# Side-chain substitutions in a minibinder against OmpR

The target was the response regulatory domain of OmpR, a DNA-binding dual transcriptional regulator from Escherichia coli.

Target sequence: KILVVDDDMRLRALLERYLTEQGFQVRSVANAEQMDRLLTRESFHLMVLDLMLPGEDGLSICRRLRSQSNPMPIIMVTAKGEEVDRIVGLEIGADDYIPKPFNPRELLARIRAVL

Starting binder: PSEEEIVEAAKRELRGIIAEFKLYVYLALPESELEEPYRIADEMYEIVKRAEDSEDIEEAKREIIELLERYASSLGEDRENVKEMIRDLIERLQ

Computed backbone of the complex, before any changes:
């Protein structure tokens, strides 16, 4: 069961469809507040987390979840060319990182490797 | 598995390829260039929807390949990344 956190509604719909066709159960939310509400009611095997979110950004979310000892695997997705944020993300506990634009098969492979 | 289960599994595989194409072009192309590939994706989904048996699945693959090839041929040299992705999809359909 995969949770996608990304403020781009079209991308969320495309990711949901793609990953569902690959056999995953997928839920998606637009921001940290929606994510927090969902996590109080459901658990997930992996989160795909956009770095550049309105409000609380992806690095803050990842740091916060790890500070709460939440071990859920996190793959971070970020805008093209933000290599500094990749290093920071991995240091604070993200399991993997993939830049946008990404090849959907690369994302799928990274999901399968973490699970 | 029944013939119906085999056909449905094949259709799911084809829908996965179409979803992959649509996701990639969304990520790789500016908004102004998405109309054509989205129209092609819609057509491909309809082709898969109409398939009812194994012969239809093979015909659907041929039609999808033709649509992808036609789209790729319309792209200029500045879209080699999209052409490469399309070639990979076609190879996997064969």
């Amino acid at each position: 069961k995969i949770l996608v956190v990304d403020d781009d509604m079209r991308l969320r719909a495309l990711l949901e469809r793609y990953l569902t066709e690959q056999g995953f159960q997928v839920r998606s939310v637009a921001n940290a507040e929606q994510m927090d509400r969902l996590l109080t009611r459901e658990s997930f095997h992996l989160m795909v987390l956009d770095l550049m979110l309105p409000g609380e950004d992806g690095l803050s979310i990842c740091r916060r979840l790890r500070s709460q000892s939440n071990p859920m695997p996190i793959i971070m997705v970020t805008a093209k060319g933000e290599e500094v944020d990749r290093i920071v993300g991995l240091e604070i506990g993200a399991d993997d990182y993939i830049p946008k634009p990404f090849n959907p098969r690369e994302l799928l492979a990274r999901i399968r490797a973490v699970l | 598995p029944s013939e119906e289960e085999i056909v449905e599994a094949a259709k799911r595989e084809l829908r996965g390829i179409i979803a992959e194409f649509k996701l990639y072009v969304y990520l790789a192309l500016p908004e102004s260039e998405l109309e054509e590939p989205y129209r092609i994706a819609d057509e491909m989904y309809e082709i898969v929807k109409r398939a009812e048996d194994s012969e239809d699945i093979e015909e659907a693959k041929r039609e999808i390949i033709e649509l992808l090839e036609r789209y790729a041929s319309s792209l200029g040299e500045d879209r080699e990344n999209v052409k490469e992705m399309i070639r990979d999809l076609i190879e996997r359909l064969q």

All structures and effects on binding are a prediction model's estimates, presumably reasonable but never measured.

## Trial 1: Arg12Lys and Asp88Glu

The binder's Arg12 grazed OmpR's Glu21, and its Asp88 formed a salt bridge with OmpR's Arg105. With Arg12Lys and Asp88Glu, the predicted effect was slightly negative, so the starting sequence remained the working design.

Lys12 rested against Glu21 and Glu88 kept the bridge, but binder Lys22 now lay near target Arg17. Repulsion between these positive charges may explain the dip.

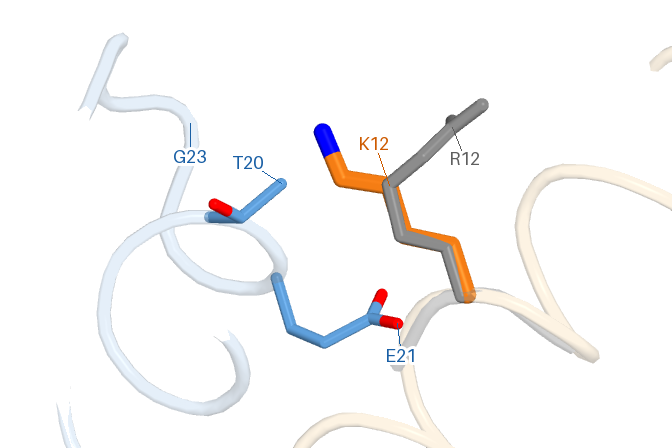
Arg12Lys near target Glu21, with the old side chain gray, the new one orange and target residues blue. Dashes in these pictures mark polar contacts in a single prediction; the discussion ignores those that don't recur across predictions.

## Trial 2: Ala19Tyr, Glu20Val, Leu27Val and Arg92Leu

Ala19 lay against OmpR's Arg17 and Tyr18, Glu20 against its Tyr18, Pro104 and Arg105, and Leu27 against its Leu11, Pro101 and Phe102. Arg92 also touched target Arg105. Replacing all four made binding far less likely, by the model, and the set was dropped.

The binder could no longer be placed reliably, leaving no contacts to show which substitution was responsible.

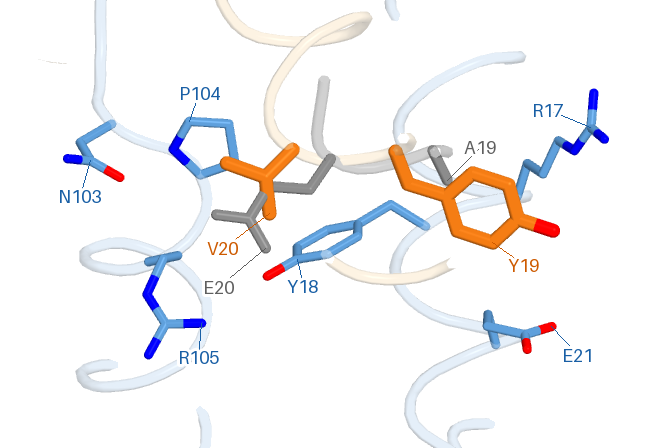
Glu20Val and Ala19Tyr with target Arg17, Tyr18, Pro104 and Arg105.

## Trial 3: Lys22Glu, Leu34Asp and Lys49Glu

Acidic residues replaced Lys22, which touched target Leu14, and Leu34 and Lys49, which had no lasting contact with OmpR. The predicted effect was positive, and this became the working design.

Glu22 still touched Leu14. Target Arg10 switched its salt bridge from binder Glu31 to Glu35 and gained contact with binder Tyr38, while binder Tyr45 lost a hydrogen bond to target Arg17. A more negative binder plausibly suited these arginines, though no substitution was tested alone.

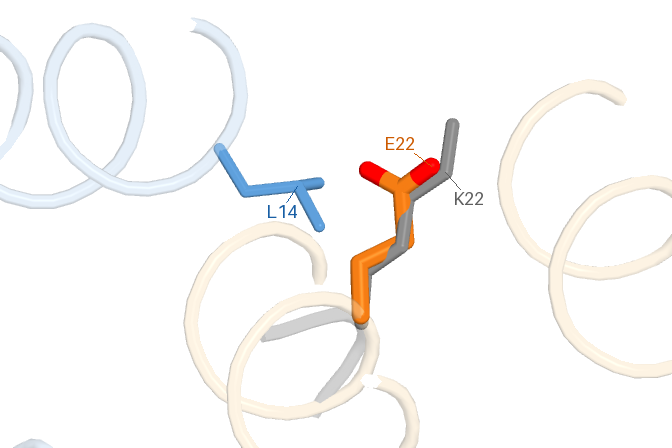
Lys22Glu beside target Leu14.

## Trial 4: Arg12Gln and Leu27Gln

Glutamine replaced both Arg12, at the fringe of target Glu21, and Leu27, which sat on target Leu11, Pro101 and Phe102. By the model, the result was slightly more likely to bind, and both substitutions were carried forward.

Gln27 preserved leucine's contacts and added a hydrogen bond to the backbone of Phe102, while Gln12 bonded to the backbone of Glu21. Either amide may have helped by satisfying an exposed main-chain group.

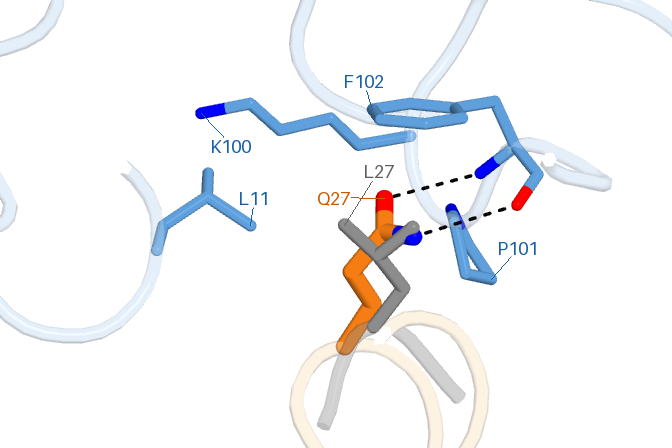
Leu27Gln among target Leu11, Lys100, Pro101 and Phe102.

## Trial 5: Ala19Met and Tyr45Asp

Ala19, tucked against target Arg17 and Tyr18, became methionine, and Tyr45, also against Arg17, became aspartate. The predicted effect was neutral, and the working design stayed.

Met19 additionally reached target Glu21, whereas Asp45 fell out of contact. A gain and a loss may have cancelled.

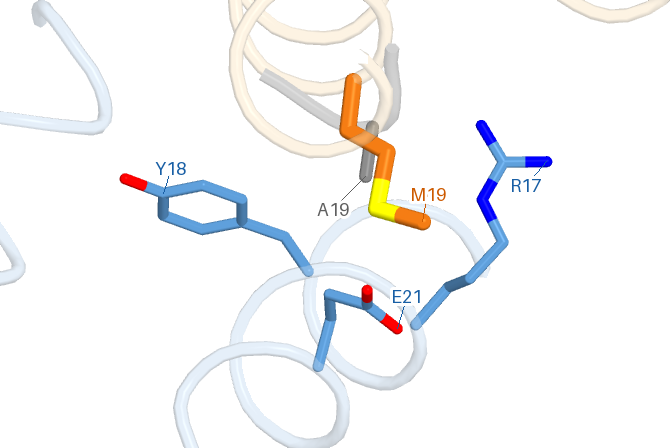
Ala19Met with target Arg17, Tyr18 and Glu21.

## Trial 6: Ile18Ala and Arg79Phe

Neither Ile18, in the binder's first helix, nor Arg79, in a loop, consistently touched OmpR. Changing them to alanine and phenylalanine had a slightly negative predicted effect, and neither was kept.

The new residues also stayed off the target, although binder Glu35 lost its bridge to target Arg10. The contacts offer no direct explanation; trimming isoleucine may have loosened the binder's own packing.

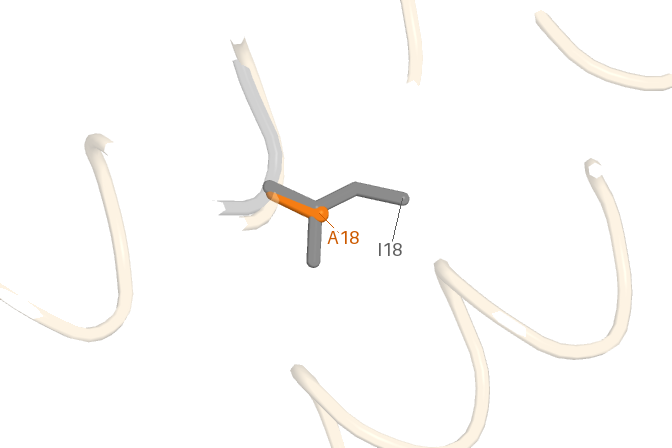
Ile18Ala, with no target residue near enough to draw.

## Trial 7: Glu22Lys, Tyr45Phe, Ser74Thr and Met85Phe

In the working design, Glu22 touched target Leu14 and by now formed a salt bridge with target Arg17, which Tyr45 also contacted. Met85 skimmed target Pro104, and Ser74 had no regular partner on OmpR. The four substitutions had a strongly negative predicted effect and were discarded.

Lys22 kept Leu14 but lost the bridge, and Phe45 still met Arg17. Binder Arg15 also lost its salt bridge to target Glu21. Restoring a positive charge near Arg17 was one plausible contributor.

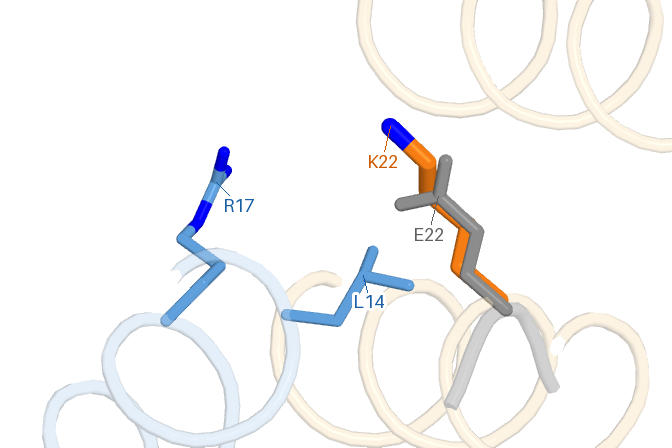
Glu22Lys beside target Leu14 and Arg17.

## Trial 8: Ala19Val, Glu20Trp, Tyr45Glu and Arg92Gln

Ala19 and Tyr45 shared target Arg17, Ala19 and Glu20 shared target Tyr18, and Glu20 and Arg92 shared target Arg105. With all four replaced, the design was much less likely to bind, by the model, and it was set aside.

Glu45 gained a salt bridge to Arg17 and Gln92 a hydrogen bond to Arg105. However, Trp20 did not touch Tyr18, and binder Arg15 parted from target Glu21. Extra bulk at positions 19 and 20 may have unsettled the first helix, outweighing the new polar pairs.

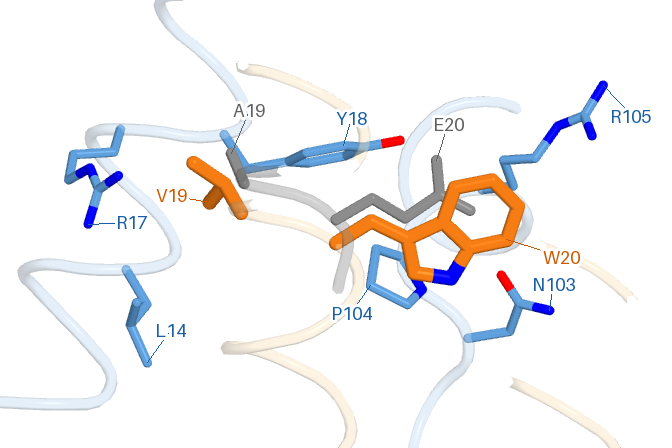
Glu20Trp and Ala19Val with target Arg17, Tyr18, Pro104 and Arg105.

## Trial 9: Arg15Tyr, Glu22Trp, Leu23Tyr and Asp88Trp

Aromatic residues replaced Arg15, Glu22 and Asp88, which bridged to target Glu21, Arg17 and Arg105 respectively, and Leu23, which nestled among target Leu14, Leu15, Tyr18, Phe102 and Pro104. The predicted effect was large and negative, leaving the working design unchanged.

No dependable arrangement of the complex emerged. Removing charge pairs while crowding a hydrophobic hollow is a reasonable guess at the cause.

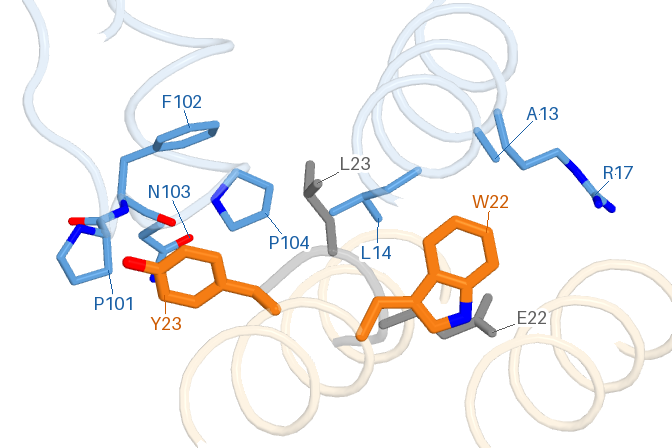
Leu23Tyr and Glu22Trp with target Leu14, Arg17, Phe102 and Pro104.

## Trial 10: Gln12Asn, Arg15Tyr, Tyr26Leu and Ala28Leu

Gln12 and Arg15 both held target Glu21. Tyr26 hydrogen-bonded to target Asp8 and lay across target Arg10, Leu11 and Leu14, while Ala28 just reached target Pro101. The substituted design was far less likely to bind, by the model, and was not adopted.

Leu28 settled onto Pro101, but Asn12 and Tyr15 all but released Glu21, and Leu26 lost Asp8 and Leu14. Leucine lacks tyrosine's reach and hydroxyl, so the helix probably lost anchorage at both ends of its binding face.

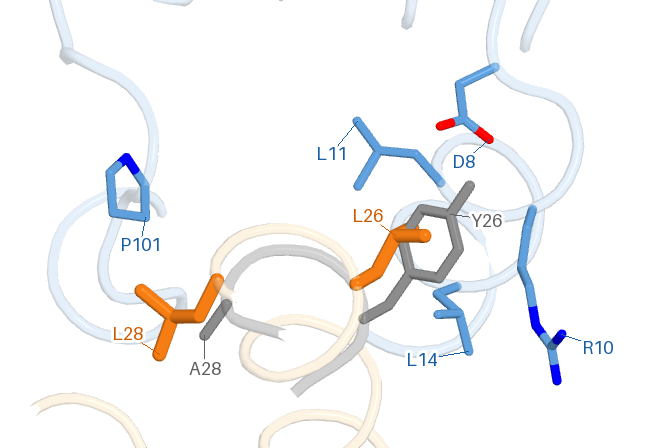
Tyr26Leu and Ala28Leu with target Asp8, Arg10, Leu11, Leu14 and Pro101.

## Trial 11: Ile17Leu, Gln27Val, Tyr38Glu and Ser54Ala

Gln27 touched target Leu11, Pro101 and Phe102, and Tyr38 leaned on target Arg10; Ile17 and Ser54 made no stable contact. After substitution, the predicted likelihood of binding was about the same, so the working design stood.

Val27 gave up Leu11 and the backbone bond to Phe102. Meanwhile, Arg10 formed salt bridges with binder Glu38 and Glu22 in place of Glu35, perhaps compensating.

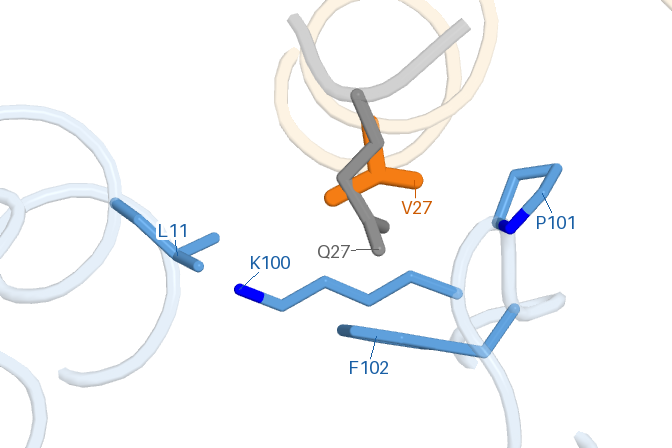
Gln27Val among target Leu11, Lys100, Pro101 and Phe102.

## Trial 12: Ala19Tyr and Met85Leu

Tyrosine replaced Ala19, next to target Arg17 and Tyr18, and leucine replaced Met85, at the edge of target Pro104. The predicted effect was negative, and the pair was dropped.

Leu85 only brushed target Asn103. Tyr19 extended to target Glu21, which lost its backbone bond to binder Gln12 and its bridge to binder Arg15. The rigid ring may have displaced these partners where flexible methionine had not.

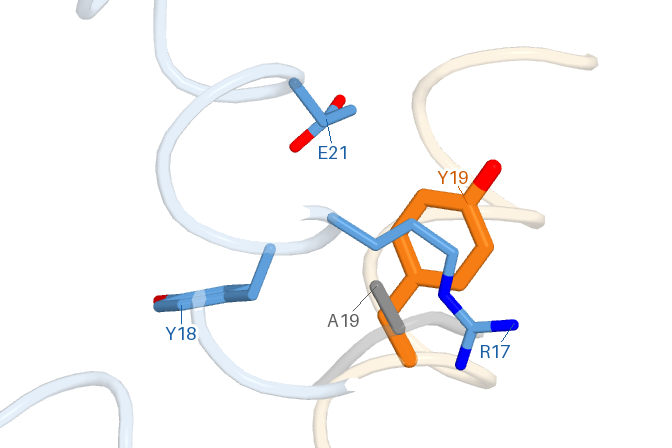
Ala19Tyr with target Arg17, Tyr18 and Glu21.

## Trial 13: Glu22Asp, Tyr38Phe, Glu49Lys and Asp88Ser

Glu22 and Asp88 were paired with target Arg17 and Arg105, Tyr38 touched target Arg10, and Glu49 had no consistent contact. Substituting all four left predicted binding essentially unchanged, and none was retained.

Asp22 still touched target Leu14 and Phe38 still met Arg10, but the bridges from positions 22 and 88 disappeared. Those pairs therefore looked dispensable, perhaps because water competes well for exposed charges.

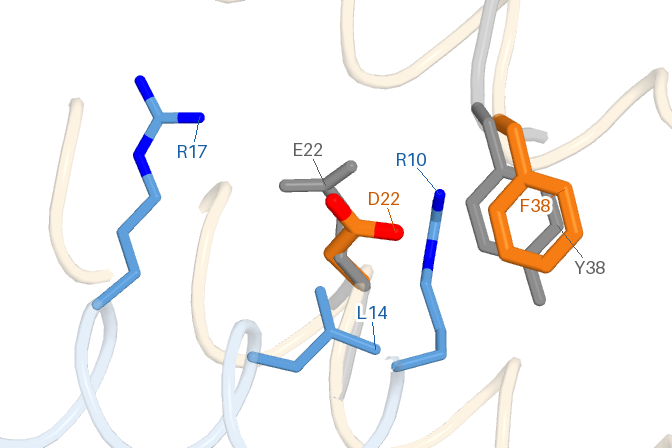
Glu22Asp and Tyr38Phe with target Arg10, Leu14 and Arg17.

## Trial 14: Asp34Leu, Ile64Leu and Met85Phe

Leucines replaced Asp34 and Ile64, neither in regular contact with OmpR, and phenylalanine replaced Met85, which grazed target Pro104. By the model, this variant was less likely to bind, so the working design stayed.

Phe85 pressed against target Asn103 and Pro104, and Leu34 brushed target Arg10, but binder Gln12 and Arg15 lost their bonds to target Glu21. That loss, or removing an acid near Arg10, could explain the result.

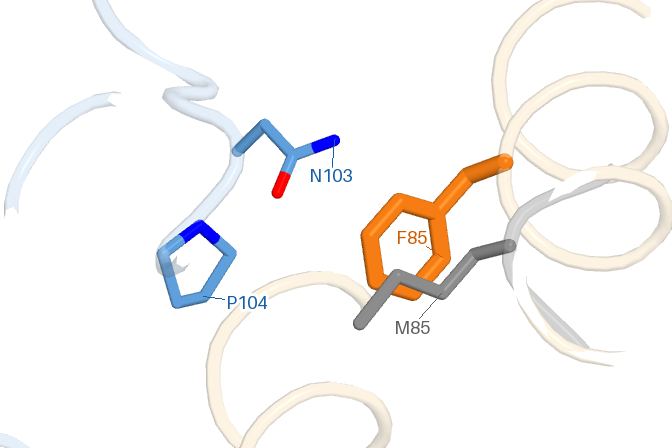
Met85Phe beside target Asn103 and Pro104.

## Trial 15: Ala28Val, Ile40Val, Ser54Leu and Met85Phe

Ala28 and Met85 made only glancing contact with target Pro101 and Pro104 respectively, while Ile40 and Ser54 had no lasting contact. The predicted effect of these substitutions was positive, and all four entered the working design.

Val28 rested on Pro101, a suitable nonpolar partner, although binder Tyr24 lost target Phe102 and binder Gln27 lost target Leu11. Phe85 remained peripheral and, unlike in earlier trials containing it, binder Arg15 kept its bridge to target Glu21. Valine's added packing may have helped, but its contribution was not isolated.

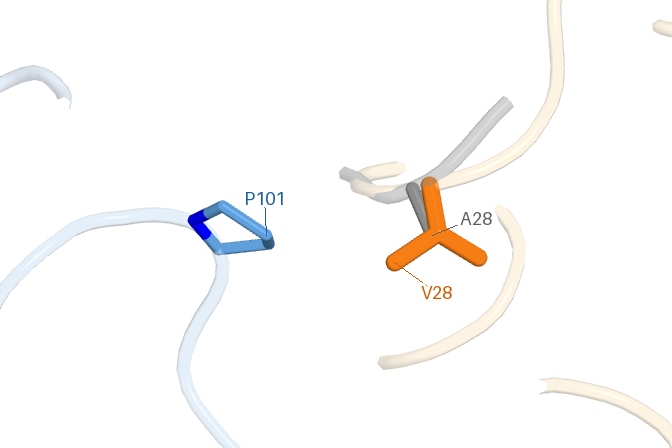
Ala28Val beside target Pro101.

## Trial 16: Leu14Ile, Ala19Ser, Ala41Val and Asn81Asp

Of the binder's Leu14, Ala19, Ala41 and Asn81, only Ala19 consistently touched OmpR, at Arg17 and Tyr18. Replacing them made binding less likely, by the model, and the substitutions were rejected.

Ser19 traded alanine's packing for a hydrogen bond to target Glu21, while binder Gln12 and Arg15 lost their bonds to that residue. The new hydroxyl may have competed with a more useful arrangement.

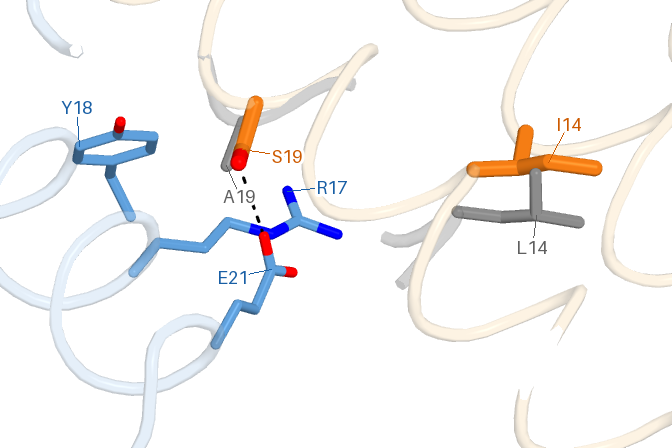
Ala19Ser and Leu14Ile with target Arg17, Tyr18 and Glu21.

## The final design

The best design came from trial 15 and was far more likely to bind than the starting sequence, by the model. It combined Arg12Gln, Lys22Glu, Leu27Gln, Ala28Val, Leu34Asp, Ile40Val, Lys49Glu, Ser54Leu and Met85Phe.

Final sequence: PSEEEIVEAAKQELRGIIAEFELYVYQVLPESEDEEPYRVADEMYEIVERAEDLEDIEEAKREIIELLERYASSLGEDRENVKEFIRDLIERLQ

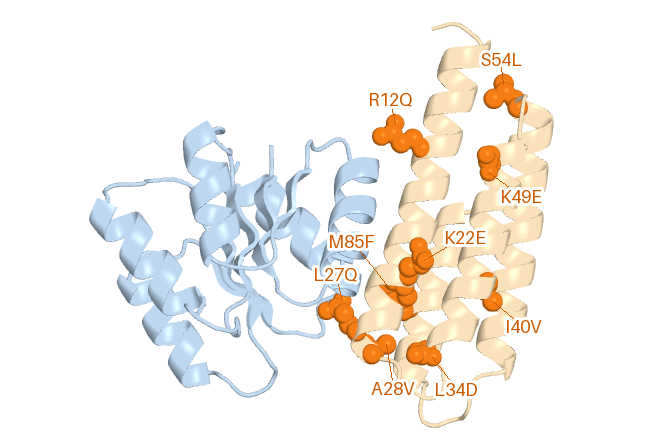
The final complex, with OmpR pale blue, the binder pale orange and side chains that differ from the start as orange spheres.

## What OmpR wants from a binder

The predictions favored an interface carried by the binder's first helix. Leu23 supplied an aliphatic side chain for the hydrophobic patch around target Leu14, Tyr18 and Phe102, and Tyr26 combined ring packing with a hydrogen bond to target Asp8. Glu20 spanned target Tyr18, Pro104 and Arg105. Each was replaced only alongside other residues, but always with a large predicted loss.

At the edges, the favored designs had glutamines at positions 12 and 27 to reach target backbone, and valine at 28 against target Pro101. The most consistent signal was the salt bridge from binder Arg15 to target Glu21: every variant that lost it was predicted to fare worse. Around target Arg10 and Arg17, the predictions favored an acidic binder surface, including positions 22 and 34, although individual bridges there appeared expendable.

They argued against lysine at position 22, bulky aromatics at 20 or 23, and any residue at 19 that breaks the bridge to target Glu21. Methionine appeared tolerated at 19, but no variant that replaced the small alanine improved predicted binding.